The target is an ester cyclase from a Deltaproteobacteria bacterium, and the sequence used here may be just one domain of it. The site is a largely hydrophobic surface of helices and loops, rich in methionine and leucine, with a few charged and polar side chains alongside.

Target sequence: MPADNKALVRRSIEFVNEHKRLPLELYAATYVYHLPSSSNVLDLARVIEIDAMFHAAFPDLHFTLEDIVAEGDKVAYRYTVRGTHMGDFMGLAATGKQILVTGTLTTRIADGKFQEDWENIDMLGLMQQLGVIPQLAQVAS

The binder is a nanobody, numbered sequentially along its chain, as is the target.

Starting design: EVQLVESGGGLVQAGESLRLSCAASGSIDNAFEVGWYRQPPGKQREGVAAIFVGSIISYAESVKGRFAISKANAKNTVYLQMNSLRPEDTAVYYCKVIIDFRVYWGQGTQVTVSS

All structures here are computed, as is every judgment of whether an edit helps, harms or preserves binding; nothing is measured.

In the starting model, CDR3 of the binder sets Phe101 among the target's Leu35, Ile50, Met53, Phe54 and Met123. On either side of it, Asp100 and Arg102 meet the target's Arg46, and Arg102 forms a salt bridge with Glu49. The binder's Lys96 hydrogen-bonds to the backbone of target Met90, whose side chain is nonpolar and lies by the binder's Ile98 and Val103. Phe32 in CDR1, with Phe52 and Ile56 in CDR2, covers parts of the target between Met123 and Ile133. Each variant is made from the incumbent, the best design so far, and compared with it.

D29S alters a CDR1 aspartate that has no lasting contact with the target. The prediction: essentially no change in binding. Ser29 makes no steady contact either, so the lost charge probably matters little this far from the interface. The starting design remains the incumbent.

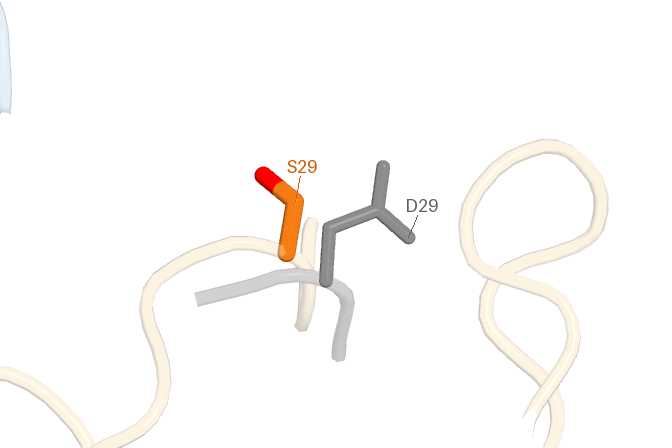
D29S, with no target residue near enough to draw; close-ups show the old side chain in gray, the new one in orange and target residues in blue. Dashes in these pictures mark polar contacts in a single prediction; the description keeps to bonds found in a majority of the models.

S58I+I98Y changes Ser58 in CDR2, which grazes the target's Val132 and Pro134, and Ile98 in CDR3, which rests on target Met90. If these edits are made, binding is likely to be far poorer. The variant cannot be placed reliably on the target, so there are no new contacts to read. Both side chains grow and crowding is possible, but neither edit can be singled out. The pair is dropped.

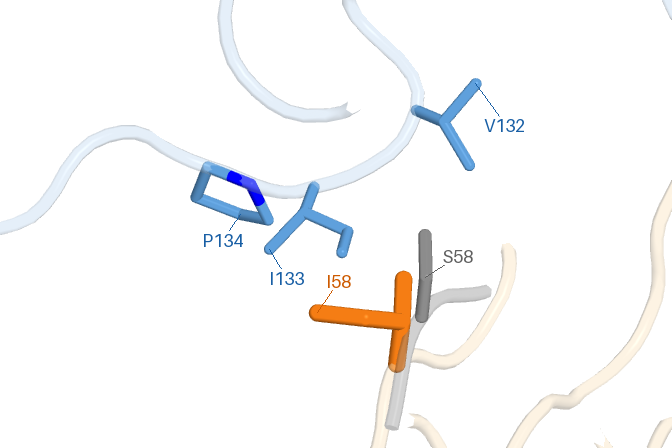
S58I beside the target's Val132, Ile133 and Pro134.

E33L replaces a CDR1 glutamate that makes no steady contact with the target. The E33L form is predicted to perform worse than the incumbent. Leu33 also stays clear of the target, so the contacts do not explain the loss. The glutamate may help shape the binder's own loops, and it stays.

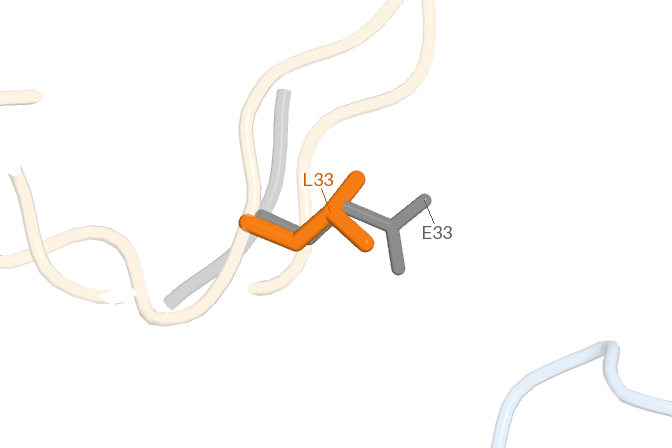
E33L, with no target residue close enough to be drawn.

S58R puts a long, positive side chain where the serine lightly meets the target's Val132 and Pro134. Against the incumbent, S58R likely loses on binding. Arg58 only brushes Ile133 and Pro134, and the binder shifts on the target. These nonpolar residues offer no partner for a charge, and making room for arginine may disturb the fit elsewhere. The edit is discarded.

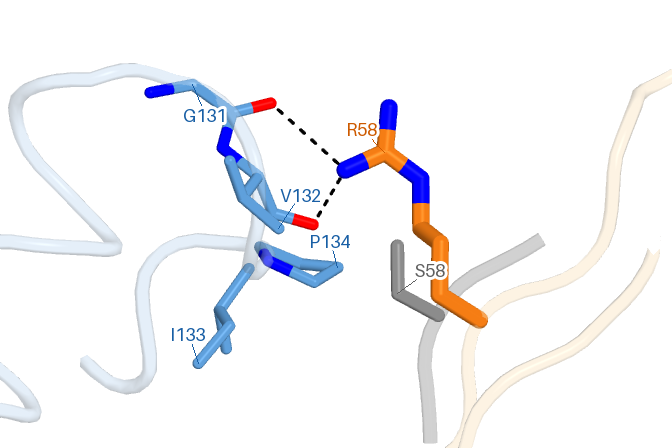
S58R near the target's Gly131, Val132, Ile133 and Pro134.

F101L+V103G shrinks two CDR3 residues: Phe101, surrounded by the target's Leu35, Ile50, Met53, Phe54 and Met123, and Val103, which leans on Met90. Here the pair lowers predicted binding sharply. No dependable arrangement of the complex emerges. Leucine would fill less of the hydrophobic pocket, while glycine removes a side chain and loosens the loop. Either could be responsible, and neither is kept.

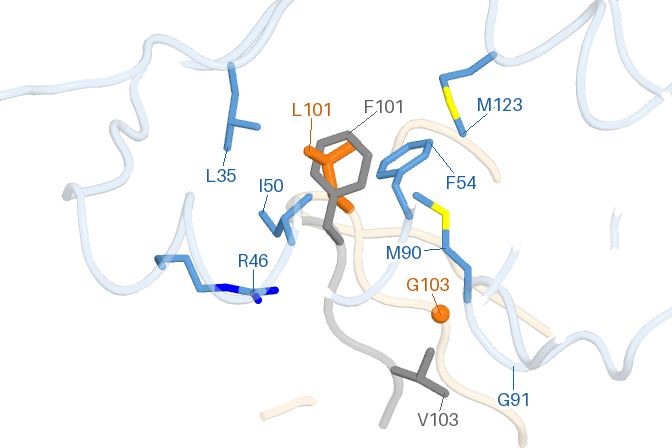
F101L+V103G with the target's Leu35, Arg46, Ile50, Phe54, Met90, Gly91 and Met123.

D100A+R102I removes both charges flanking the binder's Phe101. Asp100 touches the target's Leu35 and hydrogen-bonds through its backbone to Arg46; Arg102 lies along Arg46, despite their like charges, and pairs with Glu49. The computed result: a worse binder. Ala100 still meets Leu35 and Ile102 still meets Arg46, but the backbone hydrogen bond and the salt bridge are gone. Relief from the like-charge pairing apparently does not repay those losses, though the two edits cannot be separated. The incumbent stands.

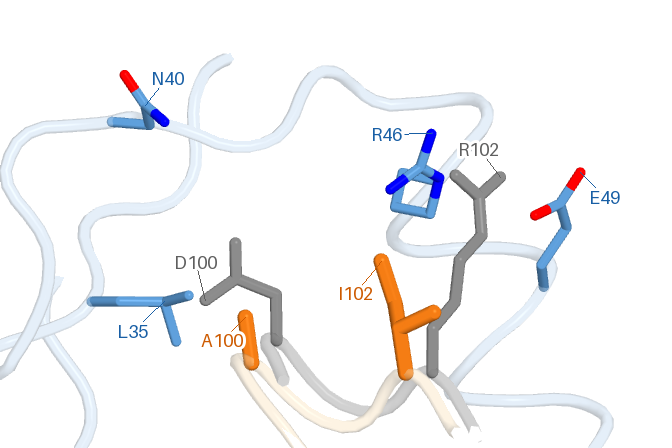
D100A+R102I by the target's Leu35, Asn40, Arg46 and Glu49.

F32S+I56V+V103L touches all three binding loops. Phe32 covers the target's Met123 and Met127, Ile56 sits against Leu124, and Val103 against Met90. With these edits, binding is expected to be much poorer. The model gives no trustworthy placement. Serine gives up a large hydrophobic surface, which is a plausible cost, but the subtler changes in size at 56 and 103 may contribute too. All three are set aside.

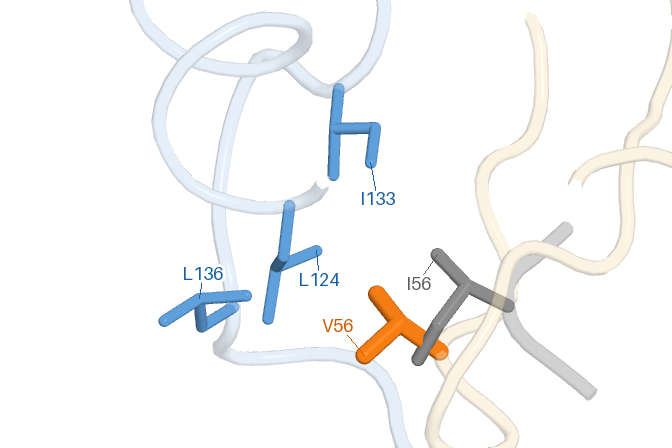
I56V near the target's Leu124, Ile133 and Leu136.

F101P changes only the phenylalanine seated among the target's Leu35, Ile50, Met53, Phe54 and Met123. Against the target, this form is modelled as performing far worse than the incumbent. Its position on the target becomes uncertain. Proline cannot reach as far into the pocket as a phenyl ring, and it also restricts the backbone of CDR3, so both filling and loop shape probably suffer. Phe101 stays.

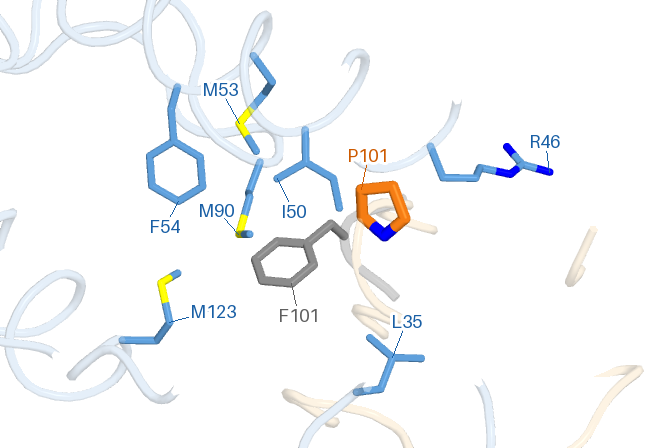
F101P amid the target's Leu35, Arg46, Ile50, Met53, Phe54, Met90 and Met123.

F32Y+F52R+F101H swaps three binder phenylalanines for more polar residues. Phe32 lies on the target's Met123 and Met127, Phe52 on Val132 and Ile133, and Phe101 in the pocket lined by Ile50 and Phe54. Against the incumbent, the trio likely loses on binding by a wide margin. No convincing complex is found. Polar groups are costly to bury without partners, and these patches offer few, although the share of each edit is unknown. None carries forward.

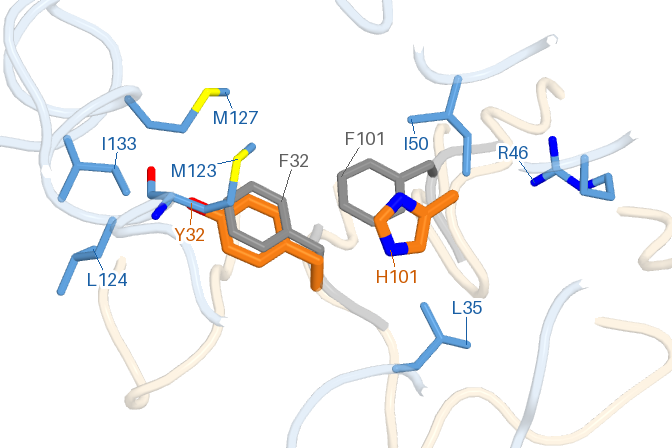
F101H and F32Y, with the variant laid onto the earlier design's pose, near the target's Leu35, Ile50, Met123 and Met127.

F52K+R102W replaces the binder's ring on target Val132 and Ile133, along with the arginine that meets Arg46 and Glu49. Here the edits greatly lower expected binding. The variant has no well-defined seat on the target. Lysine brings a charge to a greasy patch, and tryptophan cannot form the salt bridge, so each is a reasonable suspect. The incumbent is unchanged.

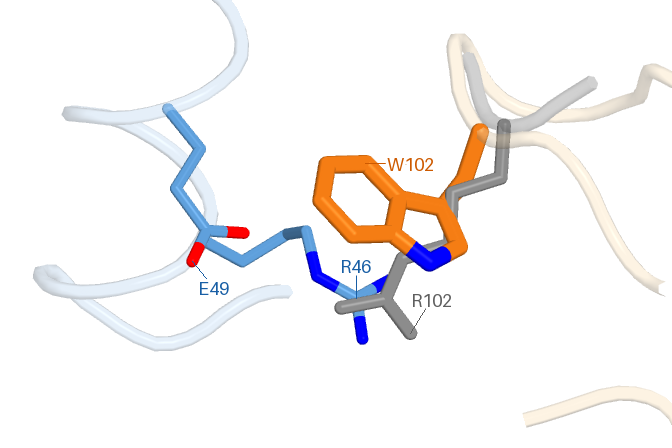
R102W next to the target's Arg46 and Glu49.

F32H alters just the CDR1 ring lying across the target's Met123 and Met127. The forecast: a far worse binder. His32 keeps Met123 but loses Met127. Elsewhere the binder's Asn30 gains contact with Ser37 and Phe101 with Met90, evidently without making up the difference. Histidine is smaller and more polar than phenylalanine, and its polarity probably suits these methionines poorly. The edit is rejected.

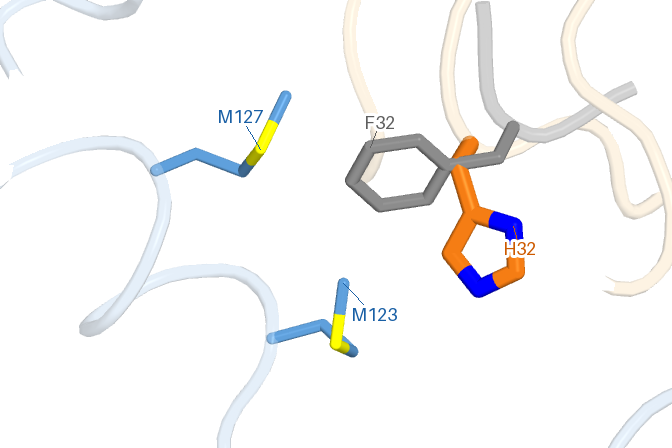
F32H against the target's Met123 and Met127.

F32K+R102Q changes the same Phe32, on target Met123 and Met127, together with Arg102, the partner of target Glu49. If both edits are made, binding is likely to be far poorer. The complex is too uncertain for contacts to be assigned. A charge beside the methionines would echo the trouble with histidine, and neutral glutamine gives up the ion pair, but their effects are not isolated. The starting design is still the incumbent.

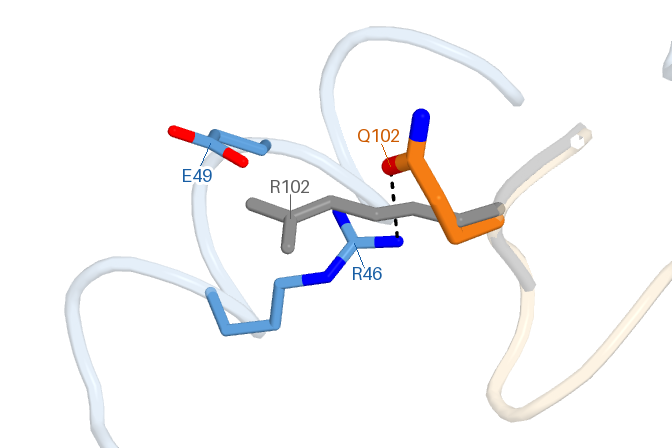
R102Q near the target's Arg46 and Glu49.

V53F enlarges a CDR2 valine that has no steady contact with the target. The V53F form is predicted to perform better than the incumbent. Phe53 reaches the target's Met123 and Leu124, and the binder's Phe101 adds a contact with Met90. The ring seems to span a gap that valine is too short to cross, burying more hydrophobic surface on the helix. This variant becomes the incumbent.

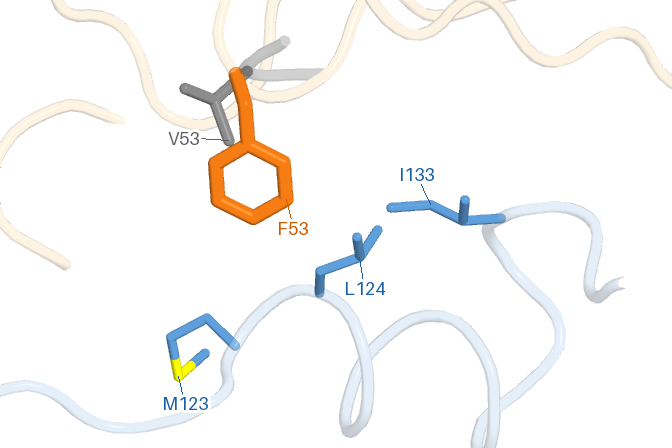
V53F with the target's Met123, Leu124 and Ile133.

D29S+F52W combines a change at Asp29, still away from the target, with one at Phe52, which rests on target Val132 and Ile133. Against the incumbent, the pair likely wins on binding. Trp52 retains both contacts and extends to Met127, while Ser29 makes no steady contact. Since D29S alone was about neutral in the starting design, the gain probably comes from the broader tryptophan ring. Both edits are carried forward.

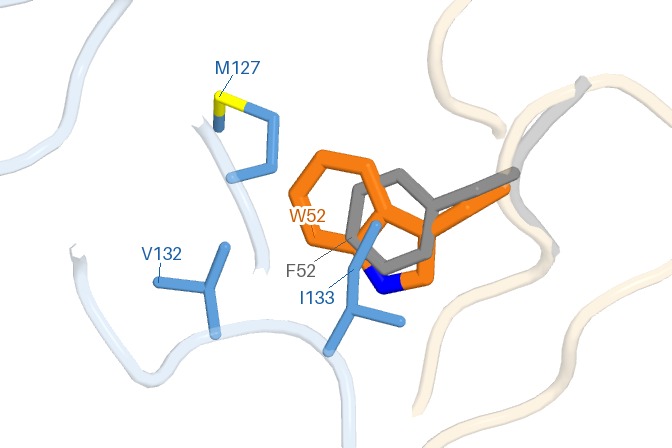
F52W beside the target's Met127, Val132 and Ile133.

F32L+S58T+I98N changes one residue in each loop. In the incumbent, Phe32 now contacts the target's Met90 and Met123, Ser58 sits against Pro134, and Ile98 against Met90. Here the three edits raise predicted binding. Thr58 settles on Ile133, while Leu32 just skims Ser37 and Asn98 only grazes Met90. Threonine's extra methyl group may help, and with Trp52 and Phe53 covering the methionine-bearing helix, a ring at 32 may be dispensable. The contacts do not fully explain the gain, and no single edit can claim it. All three enter the incumbent.

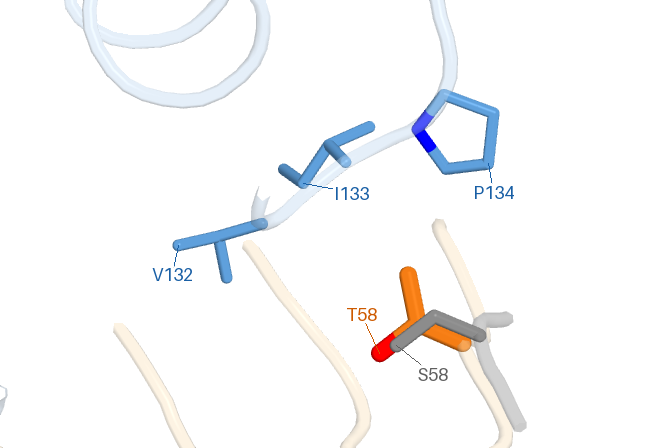
S58T by the target's Val132, Ile133 and Pro134.

I56V+T58W shortens the binder residue lying on target Leu124 and enlarges the one lying on Ile133. The modelled result: a worse binder. Val56 loses Leu124 and makes only faint contact with Ile133, and Trp58 scarcely reaches Val132. Valine may be too short and tryptophan too bulky to settle here, so that two snug contacts become marginal. Neither edit is retained.

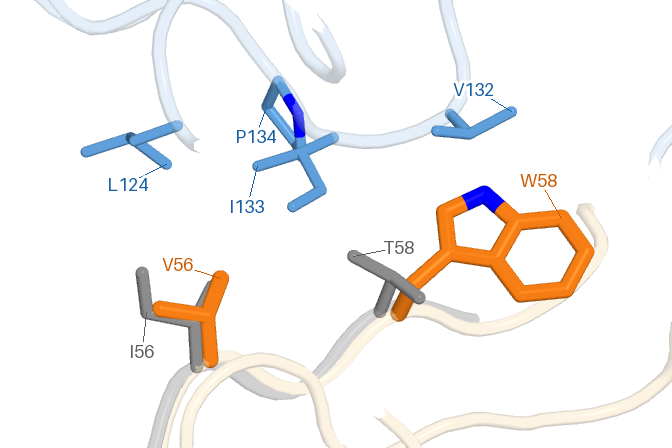
I56V+T58W near the target's Leu124, Val132, Ile133 and Pro134.

W52F+F53E+N98I restores two starting residues and introduces an acid. Trp52 covers the target's Met127, Val132 and Ile133; Phe53 by now contacts Met123, Leu124, Met127 and Ile133; Asn98 grazes Met90. If these edits are made, binding is likely to be much poorer. Phe52 keeps the same partners, Ile98 regains Met90 and Leu32 picks up Met123, but Glu53 hardly engages Met123 and Leu124. The binder's Asp100 also loses a hydrogen bond to Ser38, and Phe101 loses Met90. Trading a ring for a charge on the hydrophobic helix is the likeliest cause, though it is not tested alone. The incumbent holds.

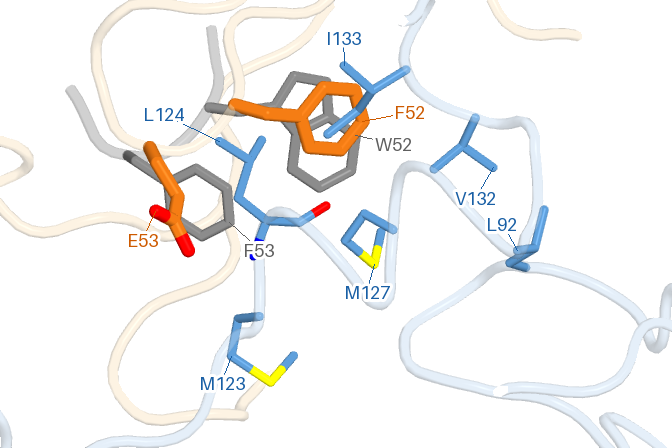
W52F and F53E with the target's Leu92, Met123, Leu124, Met127, Val132 and Ile133.

D100Y replaces the CDR3 aspartate, which in the incumbent hydrogen-bonds to the target's Ser38, touches Leu42 and bonds through its backbone to Arg46. Against the target, the D100Y form is expected to perform worse than the incumbent. Tyr100 keeps the backbone bond but gives up Ser38 and Leu42. It leans on Leu35, which the binder's Phe101 no longer contacts. The ring appears to displace its neighbor while sacrificing a polar link, and the edit is dropped.

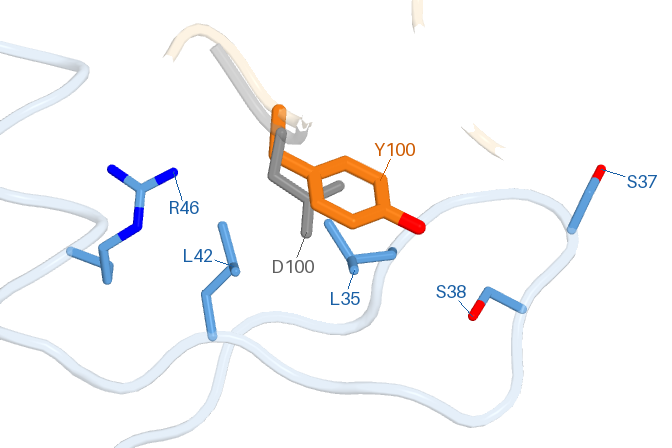
D100Y among the target's Leu35, Ser37, Ser38, Leu42 and Arg46.

The best design overall carries D29S+F32L+F52W+V53F+S58T+I98N. It is predicted to bind far better than the start, and its interface is modelled with confidence.

Final design: EVQLVESGGGLVQAGESLRLSCAASGSISNALEVGWYRQPPGKQREGVAAIWFGSIITYAESVKGRFAISKANAKNTVYLQMNSLRPEDTAVYYCKVNIDFRVYWGQGTQVTVSS

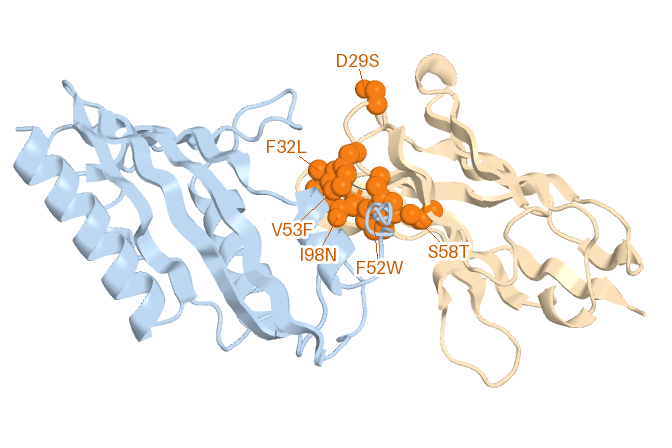
The whole final complex, with the target in pale blue, the binder in pale orange and the side chains that differ from the start as orange spheres.

The predictions favor a binder that covers two neighboring hydrophobic areas of this target. In CDR3, Phe101 fills the pocket formed by the target's Leu35, Ile50, Met53, Phe54, Met90 and Met123, and every variant that replaces it fares far worse. In CDR2, large aromatics at 52 and 53 spread over Met123, Leu124, Met127, Val132 and Ile133, supported by isoleucine at 56 and a compact threonine at 58. Around these areas, the models favor keeping the binder's polar links: Asp100 to Ser38 and Arg46, Arg102 to Glu49, and the untested Lys96 to the backbone of Met90, which Val103 also contacts.

They argue against charges at binder positions 52 and 53, long or bulky residues at 58, and smaller residues at 101, although much of that evidence comes from combined edits. Position 32 disfavors histidine in the starting design but accepts leucine in a variant with the enlarged CDR2 rings. Away from the interface, position 29 tolerates serine, whereas Glu33 is better left as it is than changed to leucine.